# Antibody design against a Bacillales HIRAN domain-containing protein

A histidine on a loop of this target, a HIRAN domain-containing protein from Bacillales, sits where both chains of the starting antibody Fv meet it. Around it lie aromatic side chains on neighbouring strands and a scattering of charges. Every structure here, and every gain, loss or tie, is estimated by computation and has not been measured.

Target sequence: MYSNGDRISEDNHFNDHIQHQVPVRIYLEKNHRDIGYVERVTHSFIKVNSTYYNRGLYTFVSRPGY

Starting design: VH: EVQLLESGGGLVQPGGSLRLSCAASGFTANSLASSWVRQAPGKGLEWVSAIHINTGNIYYADSVKGRFTISRDNSKNTLYLQMNSLRAEDTAVYYCAKDNIFTATLSFWGQGTLVTVSS VL: DIVMTQSPDSLAVSLGERATINCKSSQSLLLSSLNKYMLAWYQQKPGQPPKLLIYWSSTRQSGVPDRFSGSGSGTDFTLTISSLQAEDVAVYYCQQTLEDPLTFGQGTKVEIK

Computed backbone of the complex, before any changes:
Amino acid sequence: MYSNGDRISEDNHFNDHIQHQVPVRIYLEKNHRDIGYVERVTHSFIKVNSTYYNRGLYTFVSRPGY
Amino acid sequence: EVQLLESGGGLVQPGGSLRLSCAASGFTANSLASSWVRQAPGKGLEWVSAIHINTGNIYYADSVKGRFTISRDNSKNTLYLQMNSLRAEDTAVYYCAKDNIFTATLSFWGQGTLVTVSS
Amino acid sequence: DIVMTQSPDSLAVSLGERATINCKSSQSLLLSSLNKYMLAWYQQKPGQPPKLLIYWSSTRQSGVPDRFSGSGSGTDFTLTISSLQAEDVAVYYCQQTLEDPLTFGQGTKVEIK
Repeated sequence: MYSNGDRISEDNHFNDHIQHQVPVRIYLEKNHRDIGYVERVTHSFIKVNSTYYNRGLYTFVSRPGY
Repeated sequence: EVQLLESGGGLVQPGGSLRLSCAASGFTANSLASSWVRQAPGKGLEWVSAIHINTGNIYYADSVKGRFTISRDNSKNTLYLQMNSLRAEDTAVYYCAKDNIFTATLSFWGQGTLVTVSS
Repeated sequence: DIVMTQSPDSLAVSLGERATINCKSSQSLLLSSLNKYMLAWYQQKPGQPPKLLIYWSSTRQSGVPDRFSGSGSGTDFTLTISSLQAEDVAVYYCQQTLEDPLTFGQGTKVEIK
């Protein structure tokens, strides 16, 4: 179970979010860019809302109960 | 400037094992992952494995899963590839490479080390 | 897996003439968050490791001569060497960097005619 606001960066955590349909909020630096469900995890990108986000540059924050 | 140097290649019988090393010298800024890429004689390039520098997430090509293990030693700035249950089709030059986090491309390559799997 | 297909497999070009190499991906390589195509070109000279030439389909890596240019969009990409030099004899690979596993084209060997 993830708490609201938890930063996620590991593959098993992203896969848990896919499996349990928990959305993530996406930031570039401190600017909110998107919120949605994780669709795909690659070693370079996380796909959310049909968009690939560079997982080394963007920050992903768990939003359970959104 | 980053320099990468592979070692540990050689001749091994099928079913045997080898451990490859990749020593990095210099500072690598803006890299997400280190990778192993191989090239069979006269053939093209095949991505084999990668490890994230910070999180330690690990990735393998299907052709090597269960047989190869990637790891790193941060104190020695060295990347490893433990190769077990080697087969003739694993014969290749093995390169280590580092990506650029912004472009997701393999921006730094070592000179390669040859692995020959033969009876 | 995204399949990368190059054409031709080999190419013979006279010194100073244009060489054109094509690469096709089995699906779009668009990274919509950056509006760039995750397509790279590498040069591999005999006995050497690959060297990055082009990223984002058309951006030259630092230190790469102006005679190398990349173009294309979607699934169709081209590497052009505008005036072939002797040192350009190599095998050229395209690579997609969007999805795992990372995949390369089969390579195009460029020779002097």

HC and LC mark the antibody's heavy and light chains, each numbered sequentially, and residues without a prefix belong to the target. The histidine is H43. The heavy chain also reaches D11, F45 and the stretch from N54 to L57, while the light chain covers R40, F45 and T51 to Y53. Each trial modifies the incumbent, the best design so far, and is compared with it.

## Trial 1: HC L32->R / HC N57->S / LC L31->R / LC L98->M

HC L32 in CDR-H1 only grazes H43, S44, R55 and G56, and HC N57 in CDR-H2 hydrogen-bonds to D11. LC L31 in CDR-L1 and LC L98 in CDR-L3 both rest against F45 and Y52.

Predicted affinity falls sharply, and the starting design stays. The variant cannot be placed reliably on the target. Arginine may be a poor substitute for leucine against aromatic rings or near R55, but no single replacement can be blamed.

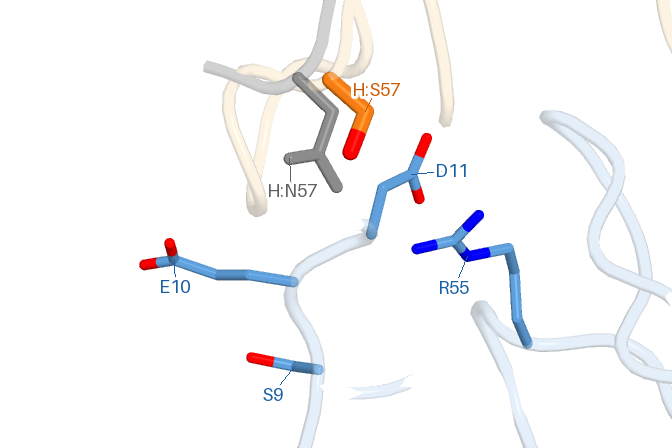
HC N57->S, overlaid on the incumbent's pose near S9, E10, D11 and R55, with the old side chain gray, the new one orange and target residues blue. These views use one predicted model apiece and draw its polar contacts as dashes; the text counts only contacts that most of the models share.

## Trial 2: HC Y59->L / LC L31->H

HC Y59 in CDR-H2 lies against D11 and H43 and hydrogen-bonds to D11 and R55. LC L31 covers F45 and Y52.

This pair ranks far lower and is dropped. Its binding geometry is uncertain. Leucine cannot make the tyrosine's side-chain hydrogen bonds, a plausible cost, though the histidine may contribute too.

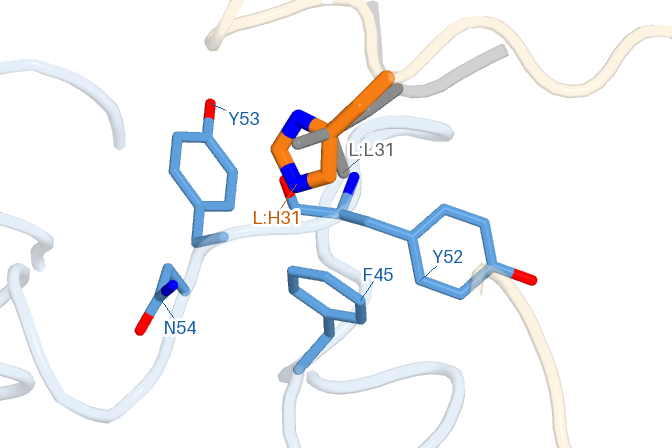
LC L31->H beside F45, Y52, Y53 and N54.

## Trial 3: HC N57->E / LC S32->F / LC L98->P / LC L102->N

HC N57 bonds to D11, and LC S32 in CDR-L1 to T51. In CDR-L3, LC L98 touches F45 and Y52, and LC L102 touches H43.

The variant is predicted to bind more weakly, so the incumbent holds. No dependable pose emerges. Losing leucines from the interface or constraining CDR-L3 with proline could each matter, but the effects cannot be separated.

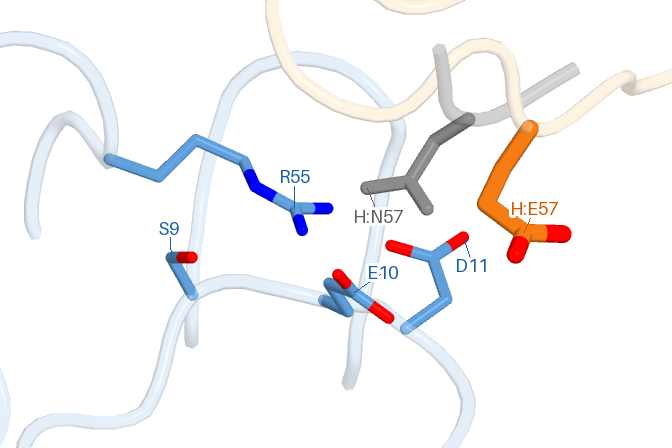
HC N57->E with S9, E10, D11 and R55.

## Trial 4: LC T97->S

LC T97 in CDR-L3 makes only glancing contact with F45. Serine removes its methyl group.

Predicted affinity falls, and threonine stays. The complex is no longer modelled with confidence, which so faint a contact does not explain. The methyl may help support the antibody's own loop.

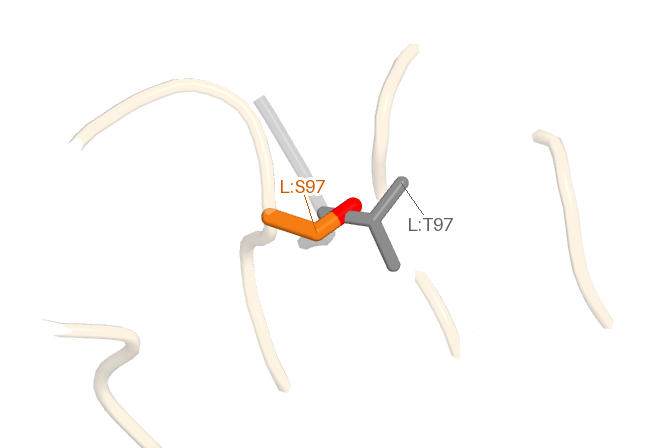
LC T97->S, with no target residue near enough to be drawn.

## Trial 5: LC S32->Q

The small side chain of LC S32 hydrogen-bonds to T51.

Glutamine ranks lower and is not kept. Without a trustworthy pose the reason is tentative, but the bond to T51 may call for a short side chain. That would also fit the phenylalanine in trial 3.

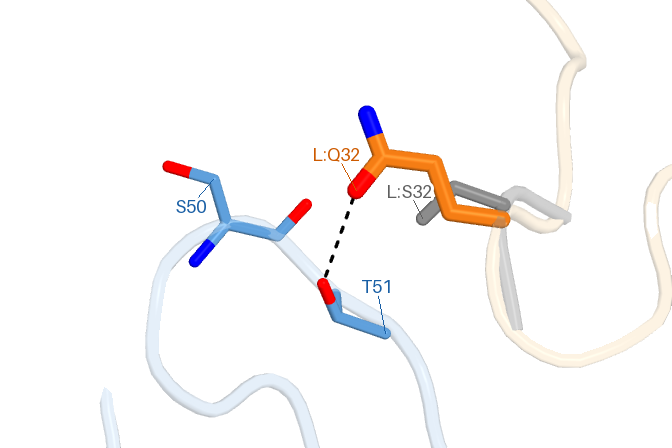
LC S32->Q next to S50 and T51.

## Trial 6: LC S33->K

LC S33 in CDR-L1 hydrogen-bonds to the backbone of Y52 and leans against Y53.

With lysine, the design is predicted to bind more weakly, leaving the incumbent unchanged. The model settles on no clear pose. A long, positively charged side chain may be ill suited to this spot beside the strand.

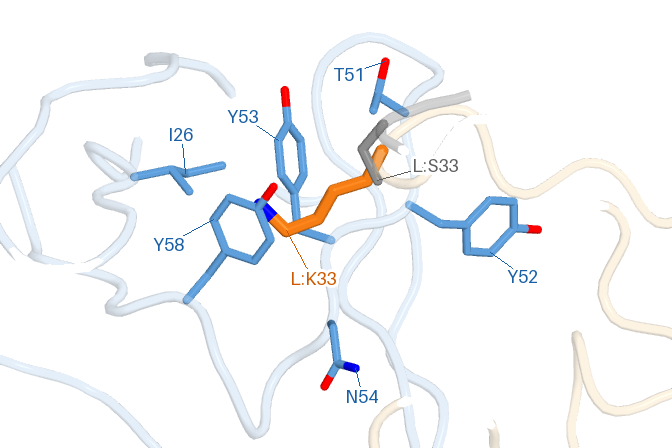
LC S33->K, overlaid on the incumbent's pose among I26, T51, Y52, Y53, N54 and Y58.

## Trial 7: HC A104->T

HC A104 in CDR-H3 meets the ring of F45 with its lone methyl group.

Predicted affinity rises sharply, and the variant becomes the incumbent. Threonine keeps the F45 contact. Elsewhere, HC H52 comes to rest against H43, while LC S33 slips off Y53. The slightly larger, branched side chain probably fills the space beside F45 better, and the gain belongs to this replacement alone.

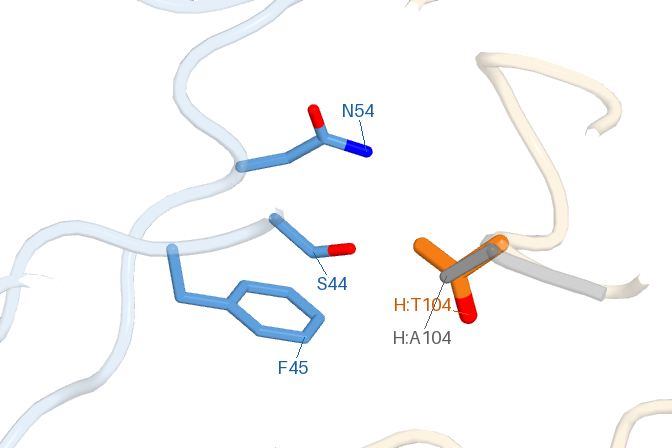
HC A104->T with S44, F45 and N54.

## Trial 8: LC L102->E

LC L102 presents a nonpolar surface to H43.

The variant ranks far lower, and leucine is retained. Glutamate still touches H43 and even adds a hydrogen bond to it. That bond probably fails to repay the cost of taking a carboxylate out of water and putting it where a leucine fitted.

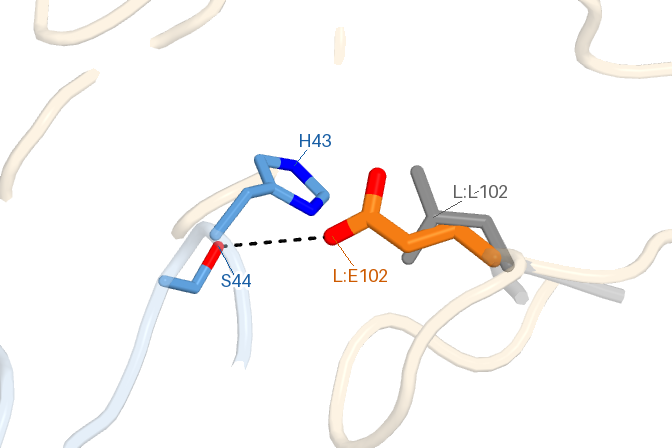
LC L102->E beside H43 and S44.

## Trial 9: LC L31->N / LC S33->D

LC L31 lies against F45 and Y52, and LC S33 hydrogen-bonds to the Y52 backbone.

The pair is predicted to bind more tightly, and both replacements enter the incumbent. LC N31 gives up the leucine's ring contacts but takes over the bond to the Y52 backbone. LC D33 now touches Y53 and hydrogen-bonds to Y58. In the heavy chain, HC H52 gains a bond to H43 and HC T104 reaches S44, while HC Y59 loses its bonds to D11 and R55 and its contact with H43.

The short polar side chains seem to share the work, one holding the strand while the other reaches Y58. Arginine and histidine at LC 31 may have been too bulky for that role, although no residue was tested alone at that position.

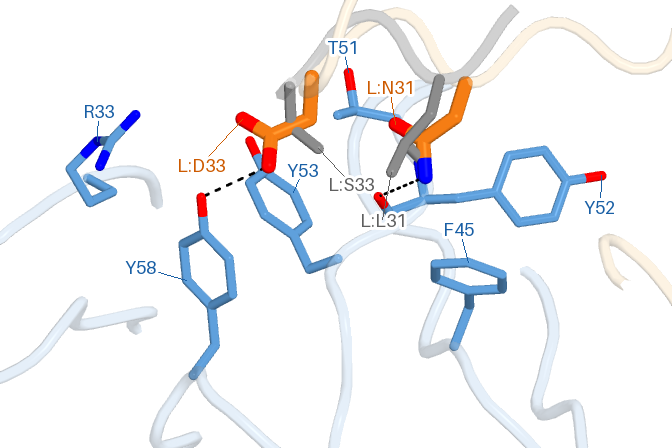
LC L31->N / LC S33->D with R33, F45, T51, Y52, Y53 and Y58.

## Trial 10: HC H52->L / HC N57->D / HC I58->T / LC E99->D

In CDR-H2, HC H52 hydrogen-bonds to H43 and touches both it and R55. HC N57 forms hydrogen bonds at S9 and D11 and contacts E10, while HC I58 has no lasting target contact. LC E99 in CDR-L3 forms a salt bridge with R40 and a hydrogen bond with Y52.

Predicted affinity rises, and all four replacements are carried forward. HC L52 stays against H43 and R55 without the hydrogen bonds. HC D57 bonds to the D11 backbone and forms a salt bridge with R55, despite sitting close to the like charge of D11. HC T58 remains off the target, and LC D99 preserves the glutamate's interactions. HC L32 settles against S44 and R55, and HC A50 against H43, while HC W47 leaves H43 and LC L98 leaves F45.

The new salt bridge is a plausible source of the gain, but it is not isolated. Charge alone is no guarantee, since glutamate at HC 57 was part of the lower-ranked trial 3.

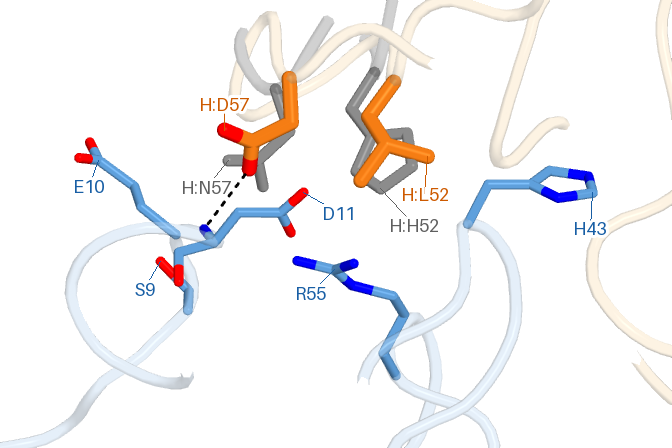
HC H52->L / HC N57->D with S9, E10, D11, H43 and R55.

## Trial 11: LC D33->N

LC D33 touches Y53 and Y58 and hydrogen-bonds to the latter. Asparagine has nearly the same shape but no charge.

The variant ranks lower, so aspartate stays. LC N33 keeps the bond to Y58 and rests against T51 and Y53. Together with the lysine result, this suggests a preference for negative charge here. The target's nearby R33 could be the reason, though no salt bridge is seen.

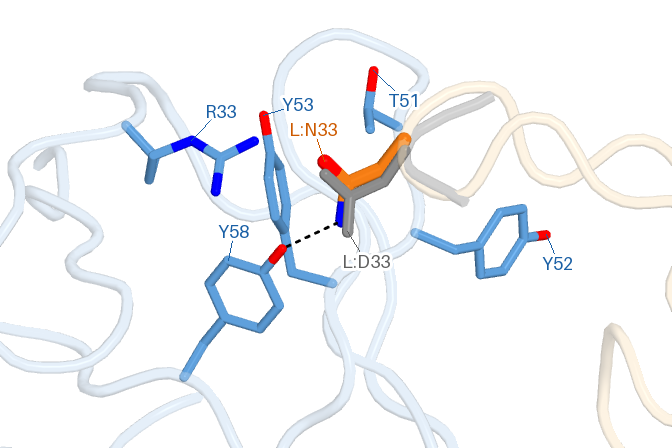
LC D33->N among R33, T51, Y52, Y53 and Y58.

## Trial 12: HC F102->E / LC L30->F / LC L34->P / LC T97->Y

HC F102 in CDR-H3 lies against L57. LC L30 and LC L34 in CDR-L1 make no consistent target contact, and LC T97 just brushes F45.

Predicted affinity is essentially unchanged, and the incumbent stands. HC E102 only skims N54 and L57, and the new light-chain residues engage the target no more than the old ones. HC L32 gains contact with G56, LC N31 with Y52 and LC S32 with T51, while LC D33 leaves Y53. These positions may be tolerant, or gains and losses may cancel.

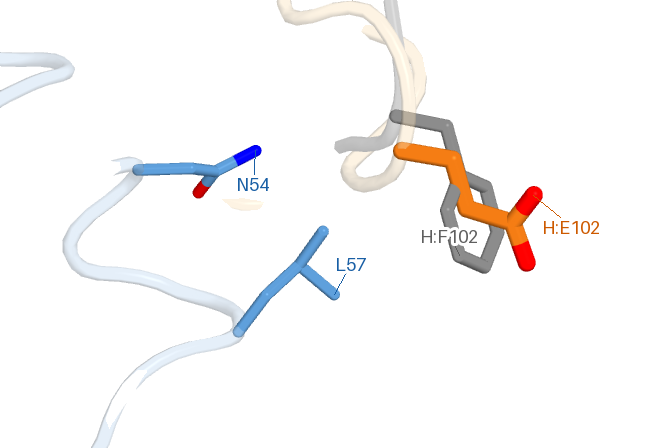
HC F102->E near N54 and L57.

## Trial 13: LC L98->V

In the incumbent, LC L98 rests against Y52.

Valine ranks about level and is not adopted. It makes only faint contact with F45 and Y52, and LC M38 loses its contact with F45. Close packing from LC 98 therefore seems to add little at this stage.

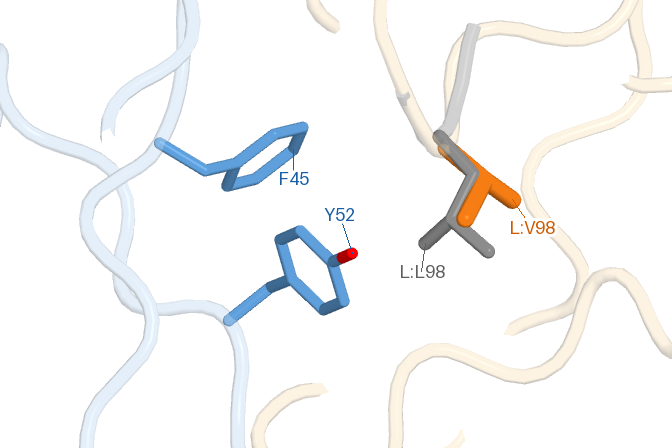
LC L98->V beside F45 and Y52.

## Trial 14: LC D100->E / LC L102->F

LC D100 in CDR-L3 touches T42 and H43, hydrogen-bonds to both the backbone and side chain of H43, and bonds to R40 through its own backbone. LC L102 also touches H43.

The variant is predicted to bind much more weakly and is set aside. LC E100 keeps the same interactions, and LC F102 adds S44. Although HC L32 gains G56, it loses R55, HC T55 loses S9, and HC Y59 no longer lies against D11. Extra bulk around H43 may push the heavy chain out of position, with either replacement or both responsible.

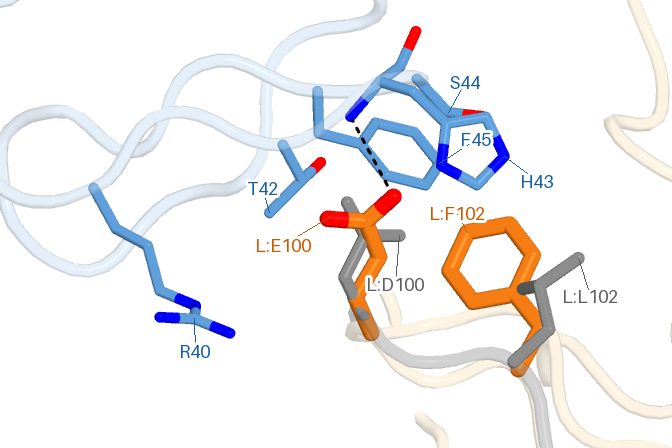
LC D100->E / LC L102->F with R40, T42, H43, S44 and F45.

## Trial 15: LC T97->Y

LC T97, at the fringe of F45, now receives tyrosine without any accompanying replacement.

Predicted affinity holds steady, and the incumbent is retained. The ring likewise only grazes F45. LC S32 gains a bond to T51, while HC I101 loses contact with L57. Since serine ranked lower in the starting design, this position may need some bulk for reasons unrelated to direct target contact.

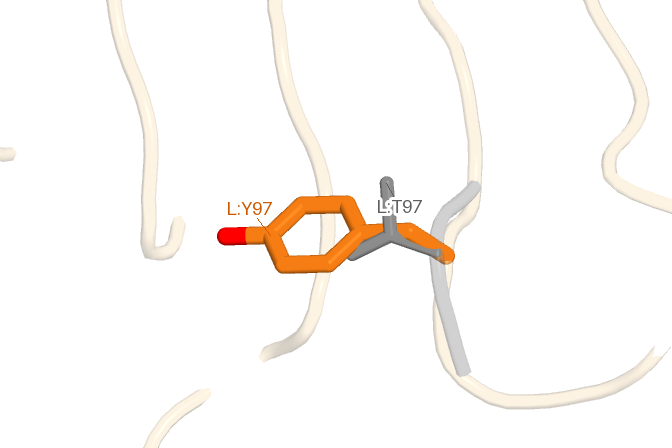
LC T97->Y, with no target residue within drawing range.

## The resulting design

The best design is the incumbent from trial 10, carrying HC H52->L / HC N57->D / HC I58->T / HC A104->T / LC L31->N / LC S33->D / LC E99->D. It is predicted to bind much more tightly than the start, and its interface is modelled with confidence. In this model, HC Y59 again hydrogen-bonds to D11 and R55, as well as to the T42 backbone.

Final design: VH: EVQLLESGGGLVQPGGSLRLSCAASGFTANSLASSWVRQAPGKGLEWVSAILINTGDTYYADSVKGRFTISRDNSKNTLYLQMNSLRAEDTAVYYCAKDNIFTTTLSFWGQGTLVTVSS VL: DIVMTQSPDSLAVSLGERATINCKSSQSLLNSDLNKYMLAWYQQKPGQPPKLLIYWSSTRQSGVPDRFSGSGSGTDFTLTISSLQAEDVAVYYCQQTLDDPLTFGQGTKVEIK

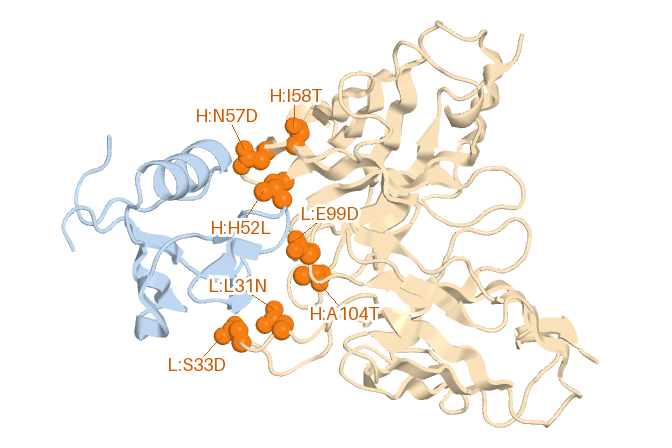
The whole final complex, with the target pale blue, the binder pale orange and side chains that differ from the start as orange spheres.

## What this target wants from a binder

The predictions favor a close fit around H43 and F45. H43 takes hydrogen bonds from aspartate at LC 100 and nonpolar contact from HC A50, HC L52 and LC L102. Beside F45, threonine at HC 104 gives the clearest single gain.

Around that centre, they favor short polar and acidic side chains: asparagine at LC 31 for the Y52 backbone, aspartate at LC 33 for Y58, an acid at LC 99 for R40, and aspartate at HC 57 for R55. Of these, only the aspartate at LC 33 is supported by a single-replacement comparison. Tyrosine at HC 59 and the backbone bond from HC I101 to N54 also look worth preserving.

The predictions argue against glutamate at LC 102, enlarging LC 100 and LC 102 together, long side chains at LC 32, lysine or asparagine at LC 33, and serine at LC 97. Tyrosine at LC 97 and valine at LC 98 are tolerated but bring no predicted gain.